A nanobody against a Bacteroidota helix-turn-helix regulator

How could one small set of loops satisfy a surface that was both oily and charged? That was the problem posed by this site on a helix-turn-helix transcriptional regulator from Bacteroidota. Its helices displayed tyrosine, isoleucine, leucine and methionine close to arginine, lysine and glutamate. Burying nonpolar groups tends to pay, whereas taking water from a charge is costly unless a partner replaces it.

The target sequence: MMKTKVRFENEKLQYSAILMKALAHPLRLKILEFIDLQGVINVNKIYNTLKIEQSVTSQHLKLLRMAGVVKARKEGKFMHYQIDYTILERAERAVNNFLNK

The starting nanobody: EVKLVESGGGLVQPGGSLRLSCAASGFNFSLYFMAWYRQTPGKQRDLVADITLTGNTDYGDSVKGRFTISRDNTKNTVYLQMNSLKPEDTAVYYCTAESPASVDNGNTDPSWGQGTQVTVSS

Structure prediction before any mutation:
Amino acid sequence: MMKTKVRFENEKLQYSAILMKALAHPLRLKILEFIDLQGVINVNKIYNTLKIEQSVTSQHLKLLRMAGVVKARKEGKFMHYQIDYTILERAERAVNNFLNK
Amino acid sequence: EVKLVESGGGLVQPGGSLRLSCAASGFNFSLYFMAWYRQTPGKQRDLVADITLTGNTDYGDSVKGRFTISRDNTKNTVYLQMNSLKPEDTAVYYCTAESPASVDNGNTDPSWGQGTQVTVSS
């Protein structure tokens, strides 16, 4: 407010835009669908099963993690990924609120 | 413009503790992915810890259990609490910032601070 005349003070809205952009990619949705079916899964199984290059898979997983859509942890020698479903619920609510639903 | 200023480095004995701070300005801090890297002379920079927009963290194997990254979005500051320090932790520590939008556009080069020296020695 004090710094500009019009401010999207709603950091919730700004974060929601970042979250929507992270979800708005066919390959990232395919990765998420696979993780959803598996629950918790290591990165090697993701790229081997989906037949995606390791580097491409890692980049998409980085974007999903940065936005909060997935959580990562190392178990043994591999990174494992799982979906944060509370974040997906926030995505749905954010869209509904933005569109006056 | 992104500005990152690290502080809190210094000389400490093995087993001691330090807390690094990285003051950030010029961007919407709460919407950025933040990390700490470290570098010893002649070696490449290694990831120490990172923290996502939602507060999820990850750590390099050599520091897990000893170091804790945190962020305070009201102060635009990211912290690295370093406990049980070892001589191997001696390095220049750098703060970095990345936006998800920048990474989505293929930019893999984060913004870097100037670094702060940590020396662990008897």

All structures and binding outcomes here were predicted by computer, and none was measured. Residues were numbered sequentially along each chain, without an antibody scheme.

At the start, the binder's CDR1 loop lay against target Glu11, Gln14, Tyr15 and Ile18, CDR2 met target Arg65, and CDR3 covered target Leu63 and Met66. Every replacement was made in the binder. Each variant was built on and compared with the current lead, initially the starting nanobody, and only improvements were carried forward.

1. With Asn56 to Asp in CDR2, the modelled interface improved. The asparagine had only grazed target Arg65 and Lys71. Aspartate formed a salt bridge and a backbone hydrogen bond with Arg65, rested against Lys71 and hydrogen-bonded to the backbone of target Ala72. An acid apparently suited this basic patch enough to outweigh losses elsewhere, including the salt bridge from binder Glu98 to target Lys62. This variant became the current lead.

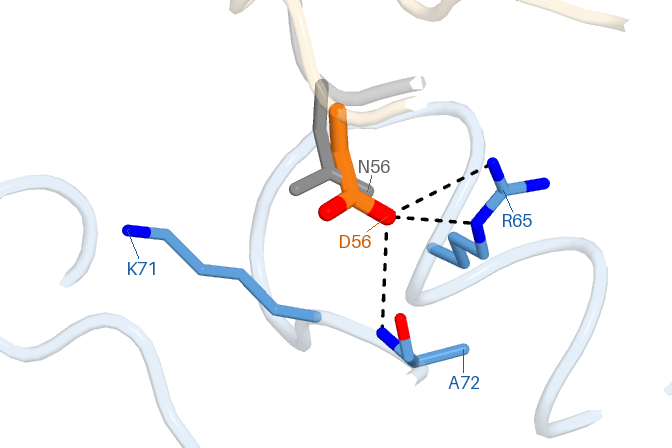
Asn56 to Asp, with the old side chain in gray, the new one in orange, and target Arg65, Lys71 and Ala72 in blue. These views use one predicted model apiece and draw its polar contacts as dashes; the text follows the consensus of the predictions, so the two can differ.

2. Asp56 to Tyr came with Asn105 to Leu in CDR3, and predicted binding was weaker. Tyrosine hydrogen-bonded to target Lys71 and Asp84 but gave up the bonds to Arg65 and Ala72. Leucine made fuller contact than asparagine, against target Gln59, His60 and Leu63. Losing the acid was the likelier cause, although the replacements were not separated.

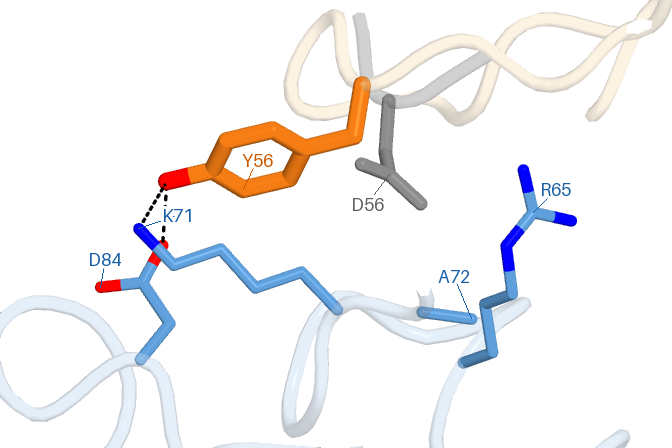
Asp56 to Tyr beside target Arg65, Lys71, Ala72 and Asp84.

3. The CDR2 pair Asp50 to Leu and Thr52 to Ile was disfavored by the calculation. Asp50 had formed a salt bridge with target Arg65, and Thr52 had leaned on the same residue, but their nonpolar successors hardly reached it. The binder shifted, and its Asp56 also lost the bridge to Arg65, while its Asp58 gained one. Removing polar partners from around the arginine probably hurt.

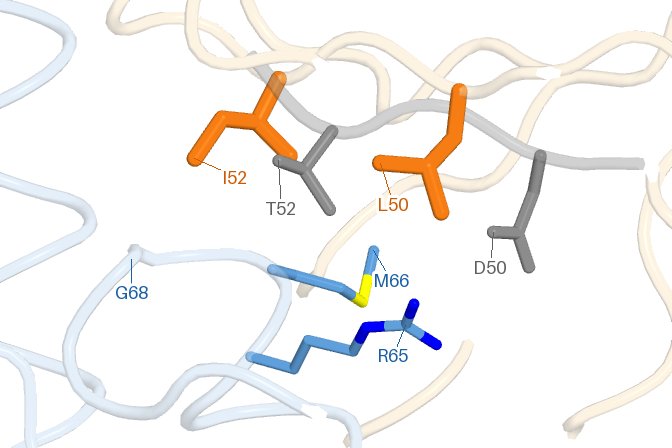
Thr52 to Ile and Asp50 to Leu with target Arg65, Met66 and Gly68.

4. Ser30 to Arg in CDR1 left predicted binding about the same. A hydrogen bond to target Glu11 gave way to packing and a salt bridge with it. The cost of ordering and desolvating a long side chain may have cancelled the attraction.

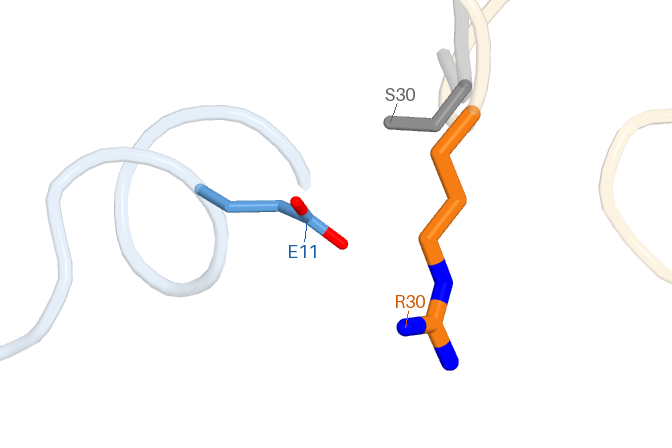
Ser30 to Arg next to target Glu11.

5. Thr57 to Arg in CDR2 made no appreciable difference to the modelled interface. Both side chains merely brushed target Arg65 and Ala72, which suggested a peripheral position.

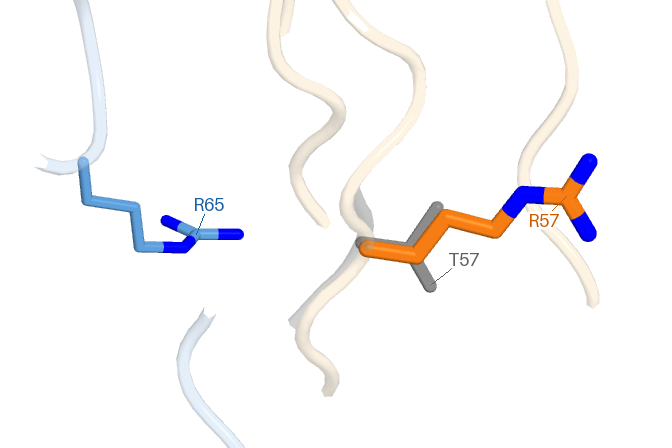
Thr57 to Arg with target Arg65.

6. The calculation was indifferent to Ser102 to Asp in CDR3. Serine had skimmed target Lys21, and aspartate found no lasting partner despite its complementary charge. Some added packing by CDR2 brought no net benefit.

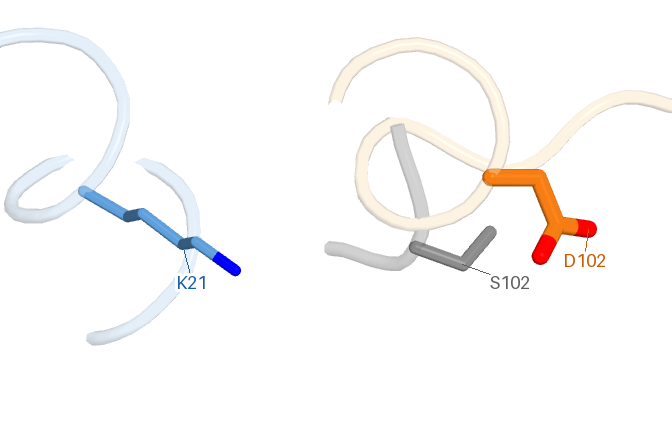
Ser102 to Asp with target Lys21.

7. After Pro100 to Leu in CDR3, the nanobody was predicted to bind about as tightly as before. Proline had sat against target Ile18 and Met66. Leucine kept Ile18 and reached target Lys21, Leu63 and Ala67, but left Met66, while binder Asp56 lost its bond to target Ala72. The gains and losses seemed to balance.

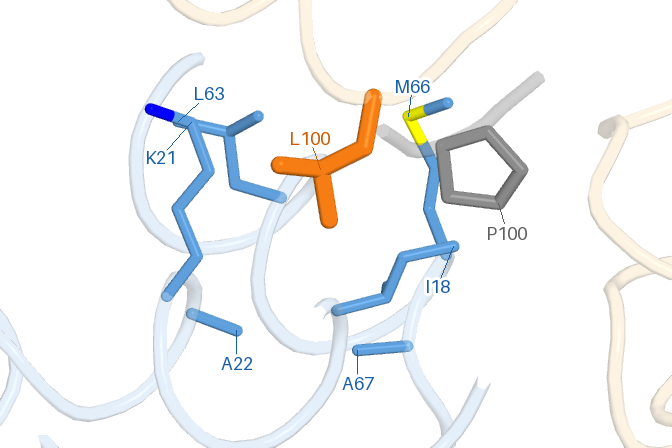
Pro100 to Leu among target Ile18, Lys21, Leu63, Met66 and Ala67.

8. Thr52 to Val with Leu53 to Gly, both in CDR2, left the modelled interface no better or worse. Valine kept contact with target Arg65 and added Met66, while glycine gave up the leucine's contact with target Tyr15. Binder Glu98 regained its salt bridge to target Lys62, perhaps helping to compensate.

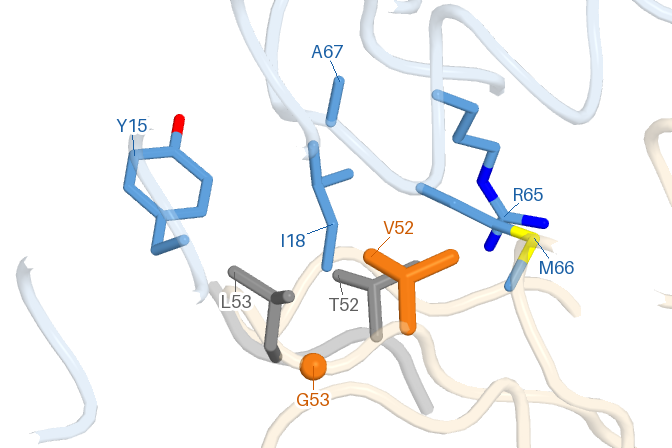
Thr52 to Val and Leu53 to Gly with target Tyr15, Ile18, Arg65 and Met66.

9. Asn107 to Gly in CDR3 was neither favored nor disfavored by the calculation. Neither residue engaged the target consistently, so there was presumably little to lose.

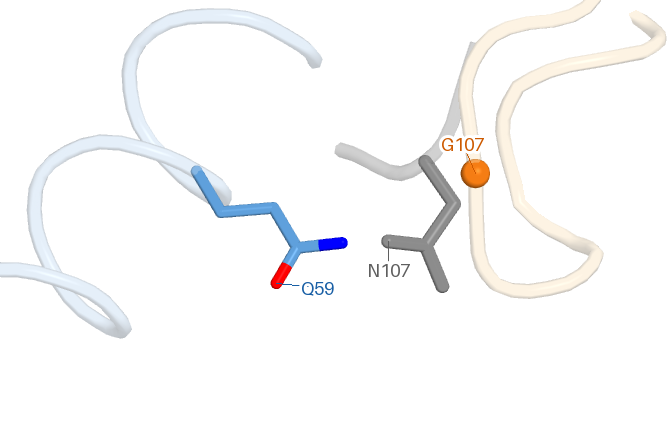
Asn107 to Gly with target Gln59.

10. With Phe33 to Gln in CDR1, predicted binding was stronger. Both side chains lay against target Met66, so the contacts did not explain the gain. A slimmer, polar group may have been easier to accommodate where the methionine bordered charged residues. Gln33 joined Asp56 in the current lead.

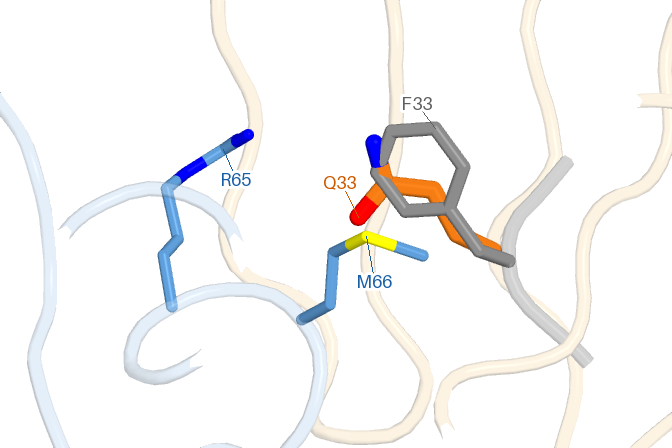
Phe33 to Gln beside target Arg65 and Met66.

11. When Ser30 to Lys was combined with Thr54 to Asp in CDR2, the modelled interface deteriorated. Lysine exchanged the hydrogen bond to target Glu11 for a salt bridge, as arginine had done without effect. Thr54 had lightly touched target Tyr15, Gly68 and Ile87, whereas aspartate paired with target Lys71 but also approached target Asp84. Repulsion between the acids was a plausible cause, though it was not isolated.

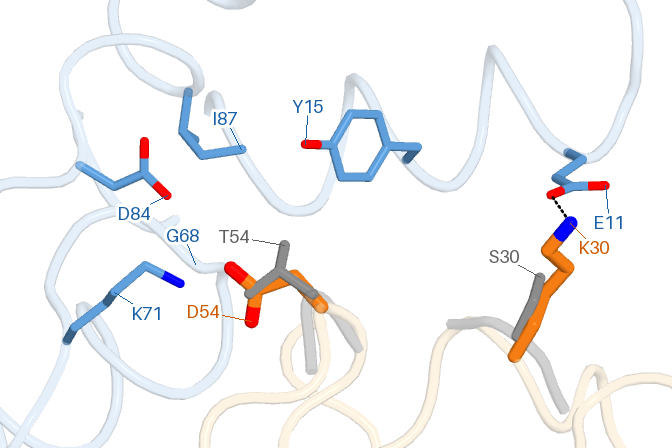
Thr54 to Asp and Ser30 to Lys with target Glu11, Tyr15, Lys71 and Asp84.

12. Ser30 to Ala was expected to give an equally strong binder. The hydrogen bond to target Glu11 disappeared, as did one from the backbone of binder Val103 to target Lys21. The serine hydroxyl therefore looked dispensable.

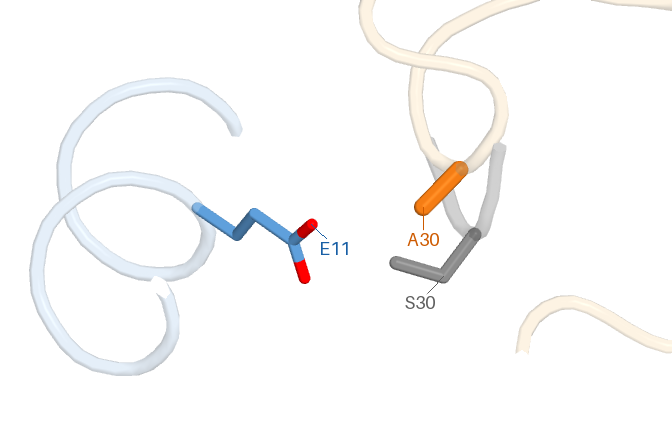
Ser30 to Ala next to target Glu11.

13. For Asn28 to Tyr in CDR1, predicted binding held level. A hydrogen bond to target Gln14 was traded for packing along target Asn10, Glu11 and Gln14. Covering such polar residues with a ring may have offered little hydrophobic reward.

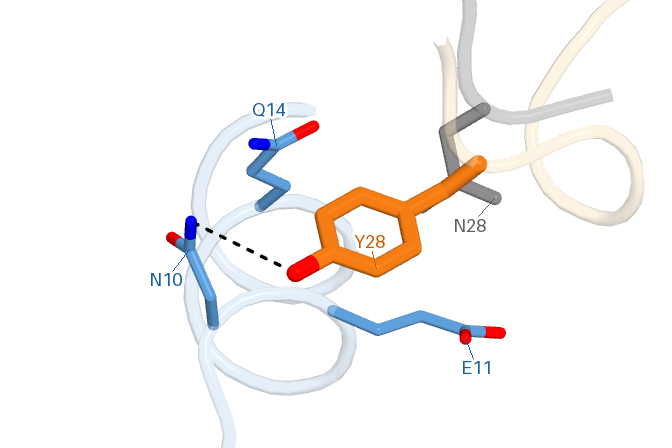
Asn28 to Tyr beside target Asn10, Glu11 and Gln14.

14. Thr52 to Asp scarcely changed predicted binding. Threonine had simply rested on target Arg65, while aspartate added a salt bridge to it and contact with target Met66. Binder Leu53 gained a backbone hydrogen bond to Met66, but bonds to target Ala72 and Lys21 were lost elsewhere. With binder Asp50 and Asp56 already serving the arginine, another acid may have been redundant.

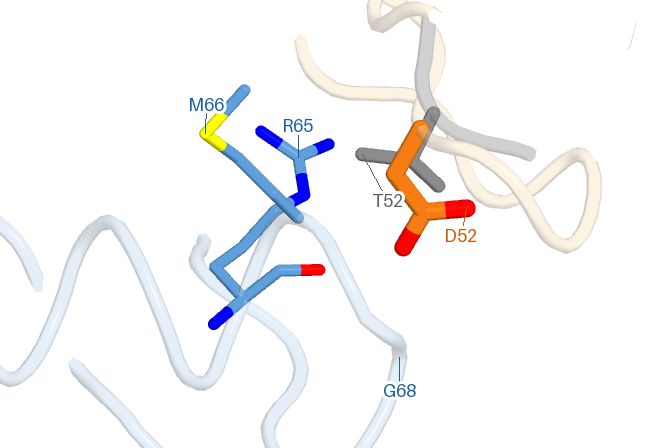
Thr52 to Asp with target Arg65, Met66 and Gly68.

15. Val103 to Ile and Thr108 to Gly, both in CDR3, together proved neutral in the calculation. Isoleucine retained target Leu63 and Met66 and added Ala22, but lost the backbone hydrogen bond to target Lys21, apparently an even trade. Glycine removed only a glancing contact with target Lys62.

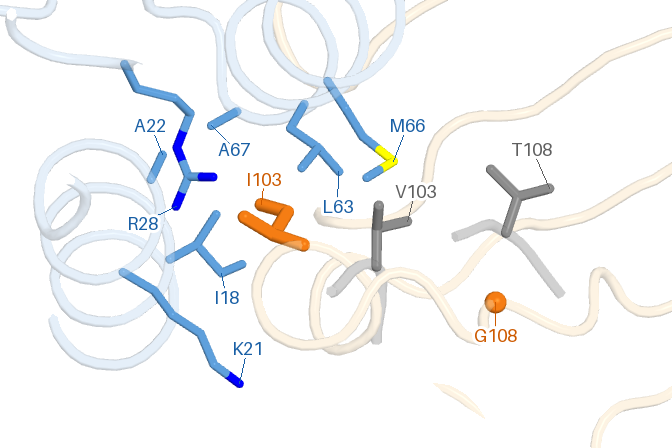
Val103 to Ile and Thr108 to Gly with target Lys21, Ala22, Leu63 and Met66.

16. The variant with Leu31 to Lys in CDR1 and Asp50 to Lys was predicted to bind far more weakly. Leu31 had nestled among target Glu11, Gln14, Tyr15 and Ile18, and Asp50 had paired with target Arg65. The binder could no longer be placed reliably, so its new contacts were unknown. A charge on the partly oily patch and a lysine facing arginine could each have contributed.

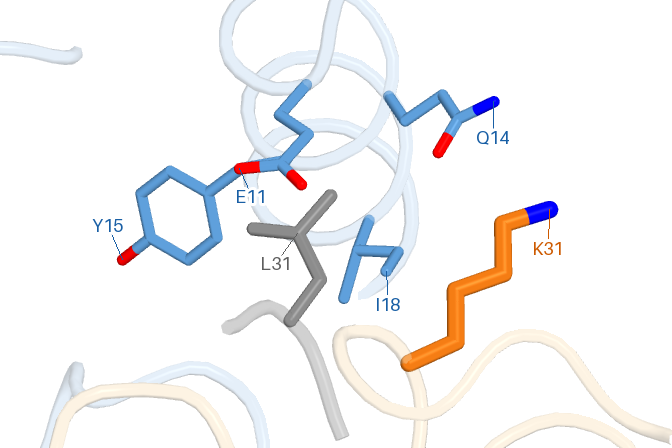
Leu31 to Lys with target Glu11, Gln14, Tyr15 and Ile18.

17. Asp50 to Lys was next paired with Glu98 to Asp in CDR3, and the modelled interface deteriorated sharply. The original residues had engaged target Arg65 and Met66, respectively, and again no trustworthy arrangement emerged. The charge reversal shared with the previous variant was the chief suspect, although it was never made alone.

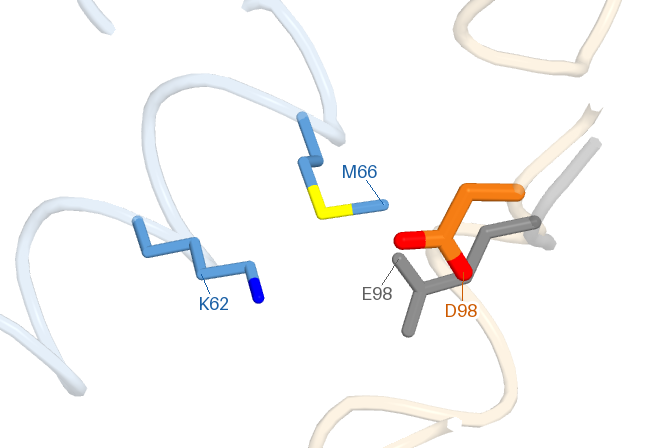
Glu98 to Asp with target Lys62 and Met66.

18. With Thr54 to Phe, the nanobody was expected to be a weaker binder. Where threonine had made only light contact, the ring pressed against target Tyr15, Met66, Ala67 and Gly68. Meanwhile binder Leu31, Glu98 and Ala101 lost interactions with target Glu11, Met66 and Lys21, respectively. The added bulk may have disturbed the seating of the other loops.

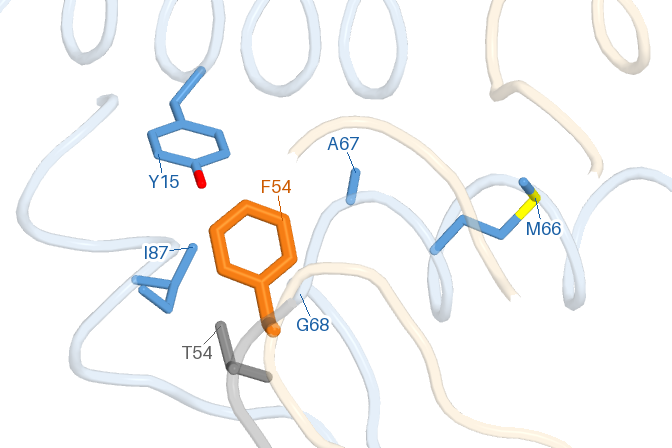
Thr54 to Phe among target Tyr15, Met66, Ala67, Gly68 and Ile87.

19. Asn28 to Thr together with Thr52 to Asn was favored by the calculation. Position 28 exchanged its hydrogen bond to target Gln14 for contact with target Glu11. Asn52 kept the contact with target Arg65, hydrogen-bonded to its backbone and reached target Met66. Binder Leu53 gained packing against target Ile18 and Met66 and a backbone-to-backbone bond with Met66, while CDR3 lost backbone bonds to target Lys21. Since Asp52 had drawn Leu53 in similarly without benefit, the amide's own hydrogen bond was a tempting explanation, but neither replacement could be credited alone. Both were kept.

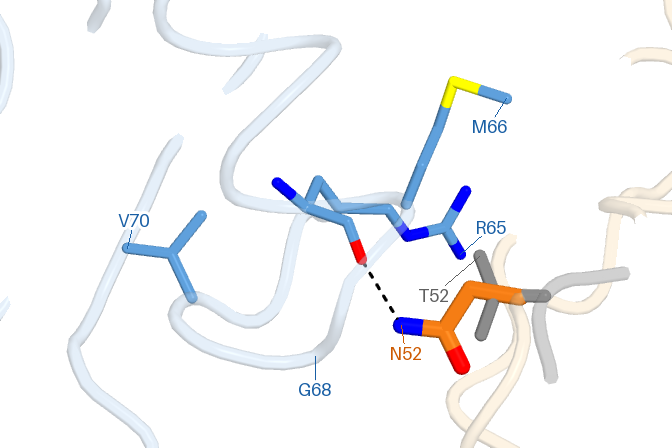
Thr52 to Asn with target Arg65, Met66, Gly68 and Val70.

That last variant was the best overall, carrying Asn28 to Thr, Phe33 to Gln, Thr52 to Asn and Asn56 to Asp. Its interface was modelled with confidence, and it was predicted to bind far more tightly than the start.

Its sequence: EVKLVESGGGLVQPGGSLRLSCAASGFTFSLYQMAWYRQTPGKQRDLVADINLTGDTDYGDSVKGRFTISRDNTKNTVYLQMNSLKPEDTAVYYCTAESPASVDNGNTDPSWGQGTQVTVSS

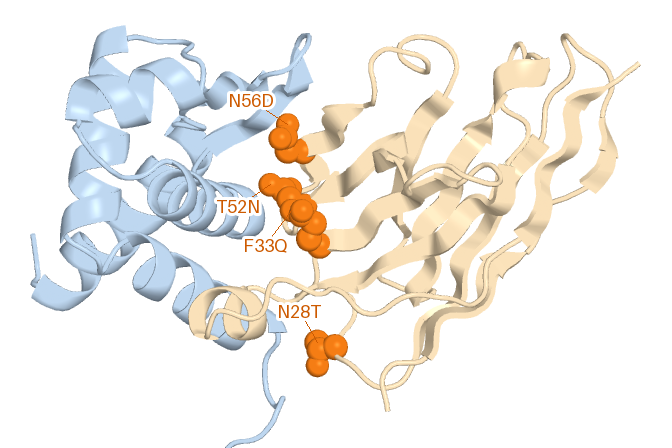
The whole final complex, with the target in pale blue, the binder in pale orange and the side chains that differ from the start as orange spheres.

What, then, did this target want? The predictions favored a polar surround for target Arg65, with aspartates at binder positions 50 and 56 and, when paired with Thr28, an asparagine at 52 reaching the target backbone. They preferred glutamine to phenylalanine at binder position 33. In the best model, nonpolar binder residues Leu31, Leu53, Pro100 and Val103 covered target Tyr15, Ile18, Leu63 and Met66, with some latitude at positions 53, 100 and 103. Alongside them, binder Glu98 and Asp104 paired with target Lys62 and Lys21.

Single replacements at binder positions 28, 30, 57, 102 and 107 made little predicted difference. The calculation disfavored variants that removed the acid at 50 or 56, above all those with lysine at 50, one of which also put a charge at 31. At binder position 54 it favored keeping the small, neutral threonine, avoiding a bulky ring and probably also an acid near target Asp84.